Substitutions in a nanobody designed against a bacterial ferredoxin domain

The target is a bacterial 2Fe-2S ferredoxin-type domain-containing protein: MAVLHVTDRDGRNHTLEGAEGWRVMEILRDHGVGVEGICGGACDCATCHVIVAPDWAGRLHPAREDELLKLDELPAIEATSRLSCQILWEEALDGLTLTLAEVN

The starting binder is a nanobody: ELQLVESGGGLVQAGGSLTVSCAASGRTIDNYHMGWSRQAPGKERELVAGIGVLRATKYADSVKGRFTISRDNAKNTLYLQMNSLKPEDTAMYYCAALDYKLAGAFRLERYQYWGQGTQVTVSG

In silico complex, binder last:
Amino acid sequence: MAVLHVTDRDGRNHTLEGAEGWRVMEILRDHGVGVEGICGGACDCATCHVIVAPDWAGRLHPAREDELLKLDELPAIEATSRLSCQILWEEALDGLTLTLAEVN
Amino acid sequence: ELQLVESGGGLVQAGGSLTVSCAASGRTIDNYHMGWSRQAPGKERELVAGIGVLRATKYADSVKGRFTISRDNAKNTLYLQMNSLKPEDTAMYYCAALDYKLAGAFRLERYQYWGQGTQVTVSG
């Protein structure tokens, strides 16, 4: 089974089961980890901001222009920042490691 | 402290091209969202173009397709290439920066650091 490793905003680690075709944001939300209930998944919510571990960042599909525009509007972005609503889970991502970014 | 100094302004004929530059000092621009604004006499300042630390770019509709913003972090310099200039582009052009830790790139009111400006005048 494929799992997602997440460090939440309190520094706690989670290992979450992914479901093929789900957005990473939906996996996080389903497990109650970090996603506020008002996020619609349309590249417009700061709670979707995650920092992907460097050894994983190059293995994801590149961020599209609209994702990059939104990321550049957010505080405290990092070189491997992504929006979790824009990452589609697949079994090949087993072990994907990310940290929830601070909001505000 | 980040300091910004614009240069390259001048008088140019309509249809011409001009590049304005913004030299940064005191700090490197690597960790700053950058932008160009302009203000014509009697008008409000407007954001013309922005470029983020992730290199996303955004342009005002009035300049889209004619202006190109770029940044050279190694030279600590921001550029605005202006092509197909029109008399309406006549304005004082200002370089601006926002610390990457703060929200609001591409929003004029959020930029923290500003240069003194360089005048661009388009005749004809």
């Amino acid at each position: 089974m494929a799992v997602l490793h997440v460090t939440d905003r309190d520094g706690r680690n989670h290992t979450l089961e992914g479901a093929e075709g789900w957005r990473v944001m939906e996996i996080l939300r389903d497990h109650g980890v970090g996603v506020e209930g008002i996020c619609g998944g349309a590249c417009d919510c700061a709670t979707c901001h995650v920092i992907v571990a460097p050894d994983w960042a190059g293995r994801l599909h590149p961020a599209r222009e609209d994702e990059l525009l939104k990321l550049d509007e957010l505080p405290a972005i990092e070189a491997t920042s992504r929006l979790s609503c824009q990452i589609l889970w697949e079994e090949a991502l087993d072990g994907l490691t990310l940290t929830l970014a601070e909001v505000n | 402290e980040l300091q910004l100094v614009e240069s390259g302004g001048g008088l140019v004929q309509a249809g011409g091209s001009l590049t304005v530059s913004c030299a940064a000092s005191g700090r490197t621009i690597d960790n700053y969202h950058m932008g160009w604004s302009r203000q014509a006499p009697g008008k409000e300042r407007e954001l013309v173009a922005g470029i983020g630390v992730l290199r996303a770019t955004k342009y005002a509709d009035s300049v889209k397709g004619r202006f190109t913003i770029s940044r050279d972090n190694a030279k600590n310099t921001l550029y605005l290439q202006m092509n197909s200039l029109k008399p309406e582009d006549t304005a004082m052009y200002y370089c601006a920066a926002l610390d990457y830790k703060l929200a609001g790139a591409f929003r004029l009111e959020r930029y923290q650091y500003w240069g003194q400006g360089t005048q661009v005048t388009v005749s004809g």

The site is a helical stretch of the target, Glu65 to Glu73, and the following loop, Leu74 to Ala79. It mixes acidic side chains with hydrophobic ones. The nanobody's three binding loops converge around target Asp72: CDR1 supplies His33, CDR2 supplies Val53, Leu54 and Ala56, and CDR3 supplies Tyr100, Ala103, Gly104 and Phe106. Numbering is sequential along each chain and follows no antibody scheme.

All structures and binding outcomes here are computed, and none has been measured. Each variant is made from the best design so far and compared with it, and substitutions are always in the binder.

Ala103Met with Ala105Ile is predicted to be harmful. Binder Ala103 rests against target Pro75, while binder Ala105 grazes target Asp72 and Glu73. The larger side chains may not fit, but the variant has no reliable modelled position in which to check this.

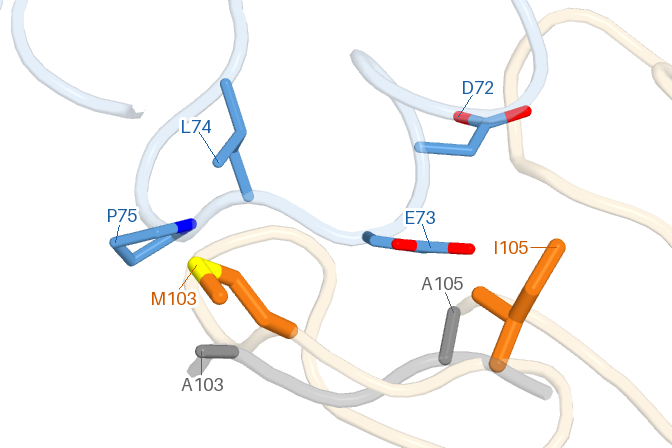
Ala103Met and Ala105Ile overlaid on the earlier pose, with old side chains gray, new ones orange, and target Asp72 to Pro75 blue. Only one of the repeated predictions is pictured each time, with dashes for its possible hydrogen bonds; the text goes by what most predictions agree on, which may be fewer bonds.

Arg55Ser with Phe106Met ranks worse. Binder Arg55 only brushes target Asp72, whereas the ring of binder Phe106 lies against target Leu69, Asp72 and Glu73. Losing that flat surface is a plausible cost, although the new pose is uncertain and either substitution could be responsible.

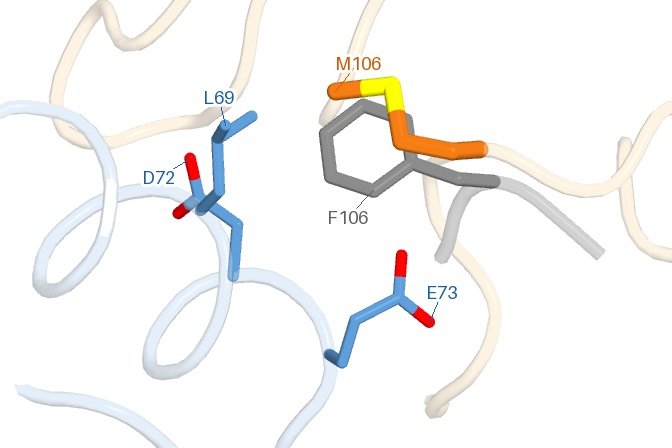
Phe106Met beside target Leu69, Asp72 and Glu73.

Combining Leu54Trp and Arg55Lys gives a predicted loss. Binder Leu54 sits among target Leu68, Leu71, Asp72 and Ile77, a largely hydrophobic patch. Lysine preserves the charge at position 55, so tryptophan's bulk is the likelier problem, but no dependable structure confirms it.

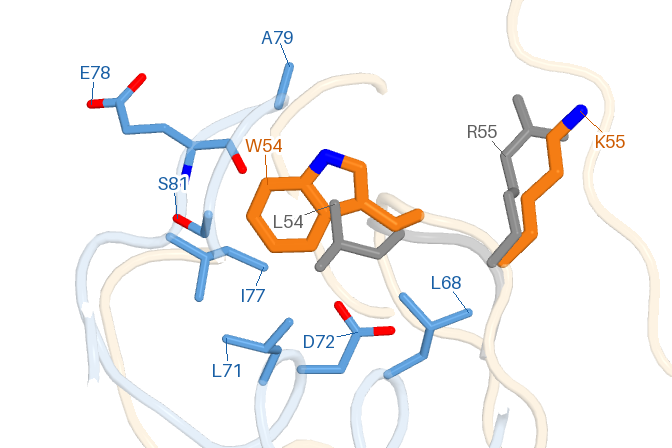
Leu54Trp and Arg55Lys overlaid on the earlier pose, near target Leu68, Leu71, Asp72 and Ile77.

Tyr100Phe is predicted to be harmless, ranking about the same. Both residues form a backbone-to-backbone hydrogen bond with target Ala76 and touch target Ile77, and phenylalanine also leans on that alanine. The hydroxyl appears dispensable, but the substitution is not carried forward.

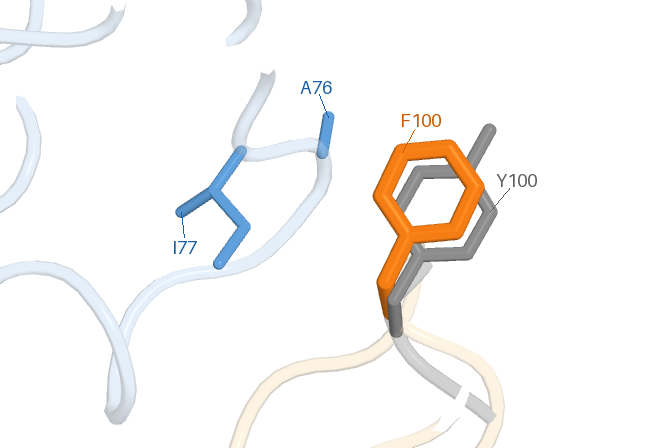
Tyr100Phe beside target Ala76 and Ile77.

With Ala56Ile and Thr57Ile, predicted affinity decreases. Binder Ala56 lies close against target Leu68, Leu69 and Asp72, and binder Thr57 skims target Glu65 and Leu69. Two bulky hydrophobic side chains may crowd the helix, though their placement is unresolved.

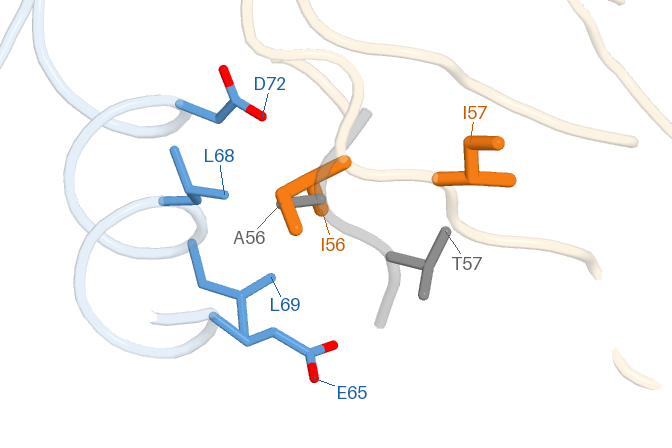
Ala56Ile and Thr57Ile beside target Glu65, Leu68, Leu69 and Asp72.

Gly104Ala is predicted to destabilize the complex. The glycine's backbone hydrogen bonds to that of target Glu73, and adding a single methyl group leaves no convincing pose. This part of CDR3 may need glycine's small size or the unusual backbone angles it permits.

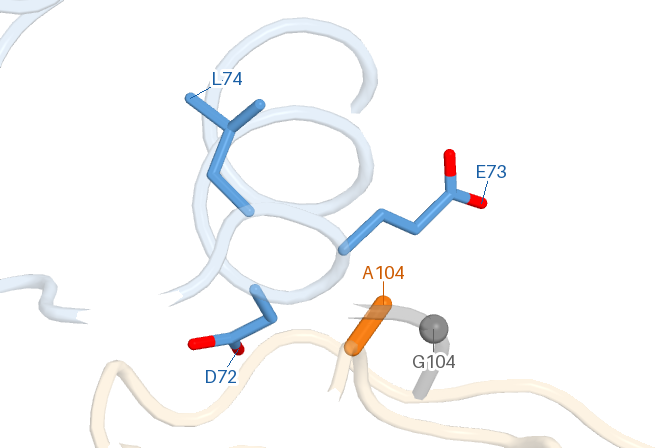
Gly104Ala beside target Asp72, Glu73 and Leu74.

Lys101Val together with Ala105Lys ranks worse. Both original residues make only glancing contact, position 101 with target Pro75 and Ala76, and position 105 with target Asp72 and Glu73. The variant cannot be placed reliably, and these light contacts do not explain the result.

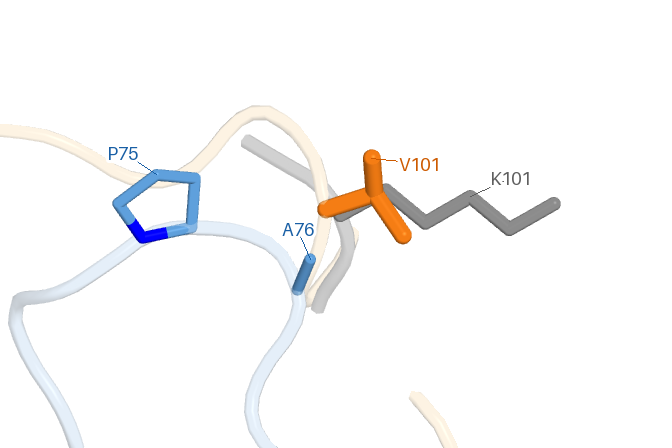
Lys101Val overlaid on the earlier pose, near target Pro75 and Ala76.

Gly52Glu brings a predicted loss. The glycine sits just within reach of target Asp72, so glutamate would put both bulk and negative charge beside an acidic residue. Crowding or repulsion could explain why the model finds no clear binding arrangement.

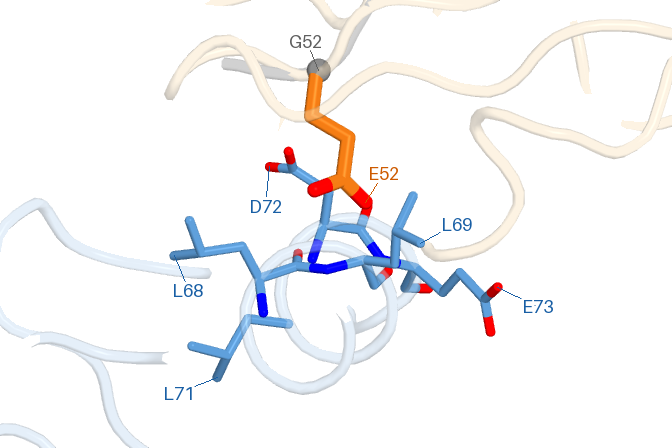
Gly52Glu overlaid on the earlier pose, near target Leu68, Leu69, Asp72 and Glu73.

Leu54Lys is predicted to be harmful. It offers a charge to target Leu68, Leu71 and Ile77 where leucine offers a hydrophobic surface, and the pose becomes uncertain. Together with the tryptophan variant, this suggests that the patch prefers a nonpolar side chain of moderate size.

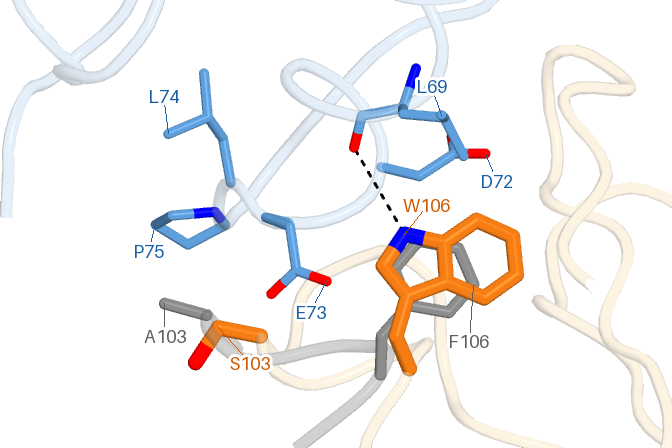
Ala103Ser and Phe106Trp beside target Leu69 and Asp72 to Pro75.

The order of testing places one variant between Gly52Glu and Leu54Lys: Ala103Ser with Phe106Trp, also made from the starting design, which ranks worse. It puts a polar group where alanine meets target Pro75 and enlarges the ring over target Leu69, Asp72 and Glu73. Without a trustworthy pose, the cause remains open.

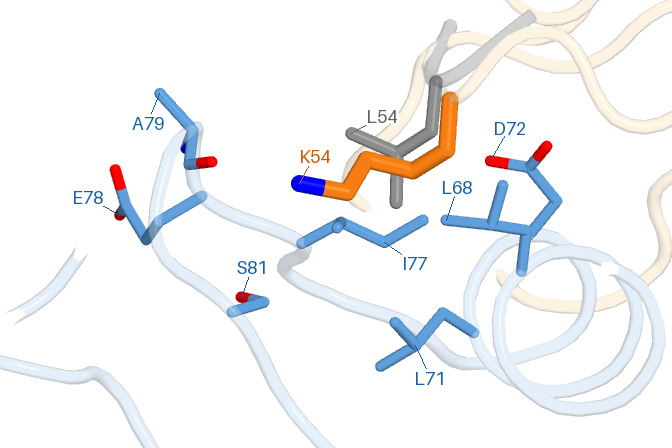
Leu54Lys beside target Leu68, Leu71, Asp72 and Ile77.

Ala56Ser gives a large predicted gain and becomes the best design so far. Serine keeps alanine's contacts with target Leu68 and Leu69 and its backbone hydrogen bond to target Asp72, then adds a side-chain hydrogen bond to the same aspartate. The likely advantage is a hydroxyl that satisfies the carboxylate while taking up little extra room. Because the substitution comes alone, the gain can be assigned to it.

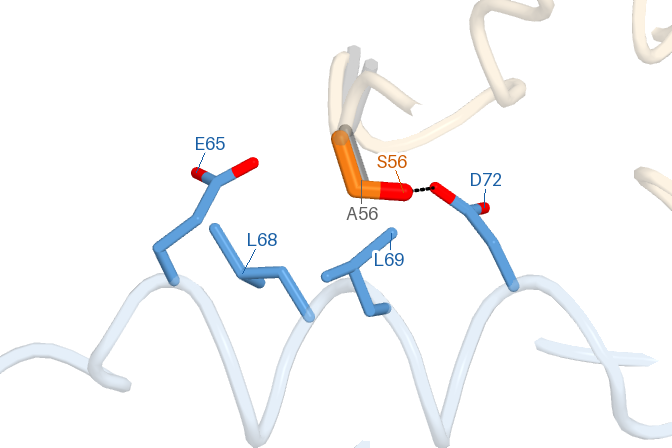
Ala56Ser beside target Glu65, Leu68, Leu69 and Asp72.

Ala103Ser with Phe106Trp, now on the Ser56 background, is predicted to destabilize the complex. Tryptophan keeps the old ring's contacts and hydrogen bonds to the backbone of target Leu69, and binder Ser56 gains a bond to the backbone of target Leu68. Binder Ser103, however, only grazes target Pro75. Extra hydrogen bonds need not improve a design, and here looser packing or the larger ring may outweigh them.

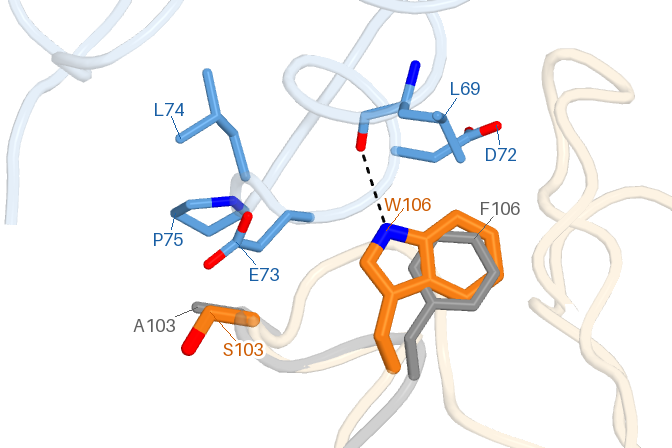
Phe106Trp and Ala103Ser beside target Leu69, Asp72, Glu73 and Pro75.

With Ser56Lys and Tyr100Arg, predicted affinity decreases sharply. The pair removes the hydroxyl that bonds to target Asp72 and the ring that rests on target Ala76 and Ile77, leaving no reliable pose. Positive charge near an acidic surface does not seem to replace a close fit.

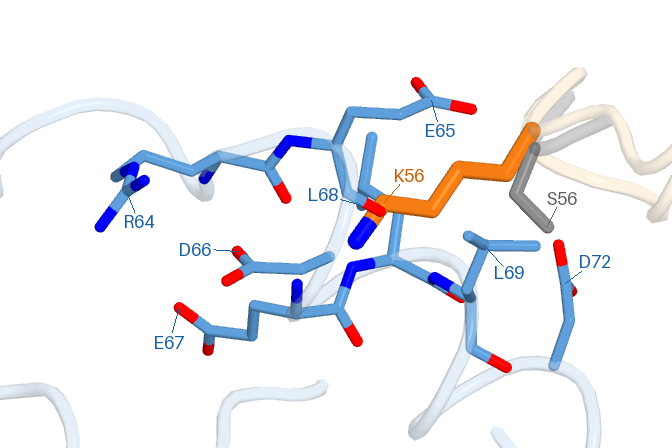
Ser56Lys overlaid on the earlier pose, near target Glu65, Leu68, Leu69 and Asp72.

Val53Phe with Leu102Val is predicted to stabilize the complex greatly, and both join Ser56 in the best design so far. Phenylalanine retains valine's backbone hydrogen bond to target Asp72 and extends its reach from target Ile77 to Glu78 and Ala79. Binder Leu54 now meets target Ala79 too, and the backbone bond to target Ala76 passes from binder Tyr100 to Lys101. Position 102 only skims target Leu74 and Pro75 before and after. The contacts point to broader coverage of the target loop by the ring, but neither substitution is tested alone.

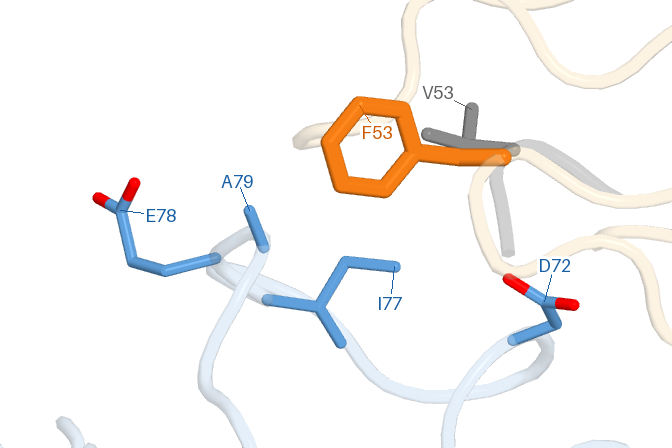
Val53Phe beside target Asp72, Ile77, Glu78 and Ala79.

Phe53Val with Ala103Ser ranks far worse. The contacts with target Glu78 and Ala79 disappear, and the bond to target Ala76 returns to binder Tyr100, while the serine still touches target Pro75. Since binder Val102 remains, this supports a role for the ring, though serine may share the cost.

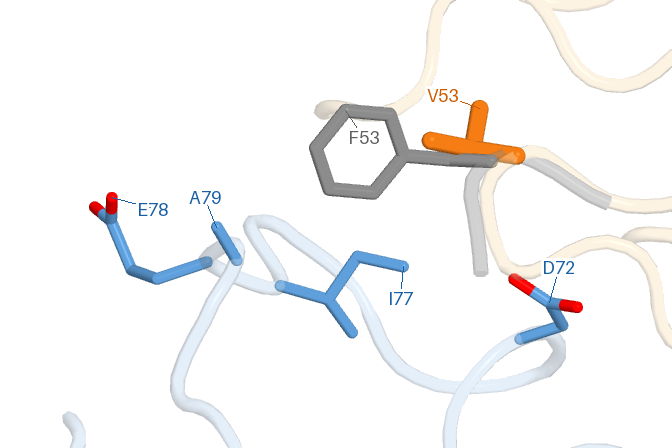
Phe53Val beside target Asp72, Ile77, Glu78 and Ala79.

Pairing Leu54Ile with Phe106Tyr produces a predicted loss. Isoleucine keeps most of leucine's contacts but misses target Ala79, and tyrosine no longer presses against target Asp72. Even conservative substitutions appear to disturb the fit, although their separate effects are unknown.

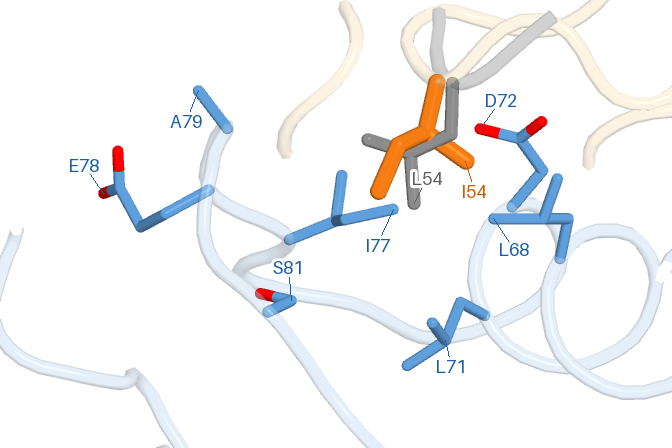
Leu54Ile beside target Leu68, Leu71, Asp72, Ile77 and Ala79.

Thr57Ser leaves predicted affinity about unchanged and is not kept. Either residue hydrogen bonds to target Glu65 through its own backbone, which probably explains why threonine's methyl group matters little.

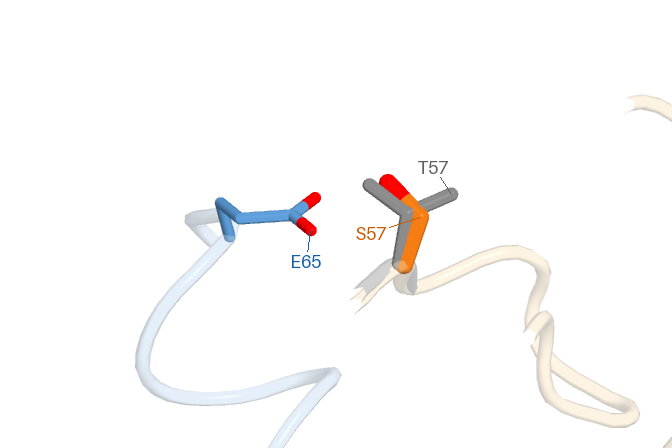
Thr57Ser beside target Glu65.

His33Thr is predicted to be very harmful. The CDR1 histidine lies against target Asp72 and hydrogen bonds to its backbone, whereas threonine makes no lasting contact with the target. Threonine can form hydrogen bonds too, but it seems too short to span this gap.

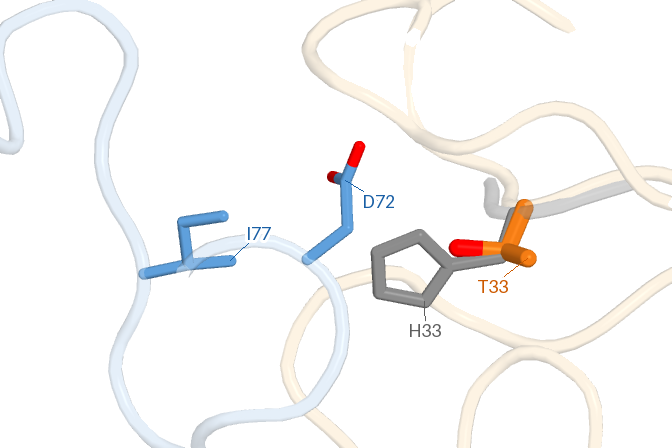
His33Thr beside target Asp72 and Ile77.

Phe53Val with Tyr100Ser gives a large predicted loss. Both new residues make backbone hydrogen bonds, to target Asp72 and Ala76 respectively, but neither covers target Ile77. Packing against target Glu78 and Ala79 also goes, as does the backbone bond from binder Lys101. Backbone bonds apparently cannot compensate for stripping both rings from this loop.

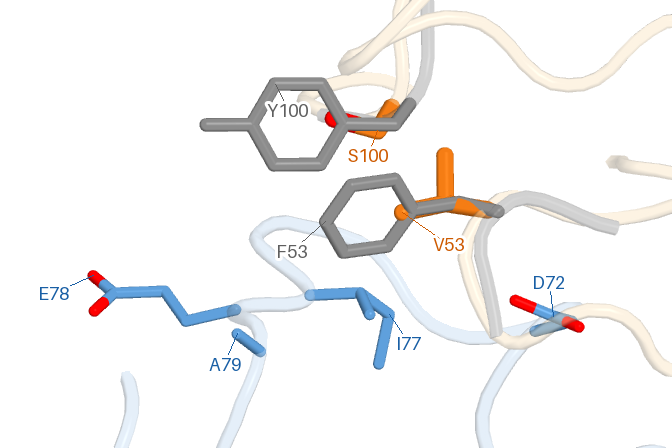
Phe53Val and Tyr100Ser beside target Asp72, Ile77, Glu78 and Ala79.

The best design overall carries Val53Phe, Ala56Ser and Leu102Val, and ranks far better than the start, with a confidently predicted interface: ELQLVESGGGLVQAGGSLTVSCAASGRTIDNYHMGWSRQAPGKERELVAGIGFLRSTKYADSVKGRFTISRDNAKNTLYLQMNSLKPEDTAMYYCAALDYKVAGAFRLERYQYWGQGTQVTVSG

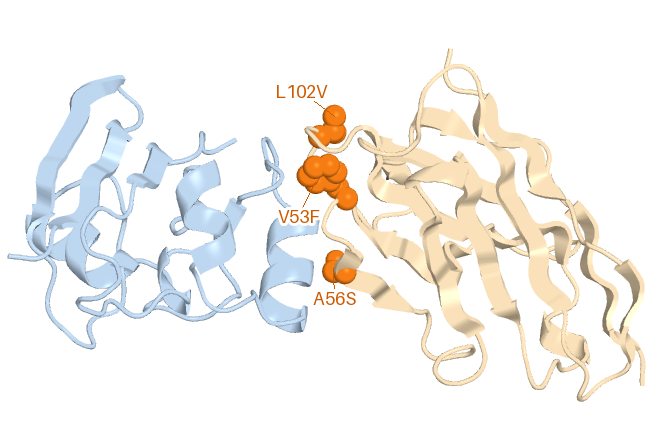
The final complex, with the target pale blue, the binder pale orange, and the side chains that differ from the start as orange spheres.

The predictions favor a binder that surrounds target Asp72 with hydrogen bonds. Binder His33 reaches its backbone, the binder's backbone at positions 53, 54 and 56 bonds to it, and a small hydroxyl side chain at position 56 adds to that network.

Around this polar center, they favor well-fitted hydrophobic side chains: phenylalanine at 53 across target Ile77 to Ala79, leucine at 54 between helix and loop, an aromatic ring at 100 against target Ile77, alanine at 103 against target Pro75, and phenylalanine at 106 along the helix. Binder positions 57, 101 and 104 supply backbone hydrogen bonds. Position 57 accepts threonine or serine, 104 prefers glycine, and Lys101 also forms a salt bridge with target Glu78 in the final model.

The predictions argue against an acid at binder position 52, a charge at 54 and a short side chain at 33. With less certainty, because the substitutions come in pairs, they also discourage extra bulk at 54, 56, 103 or 105 and any of the tested replacements for Phe106.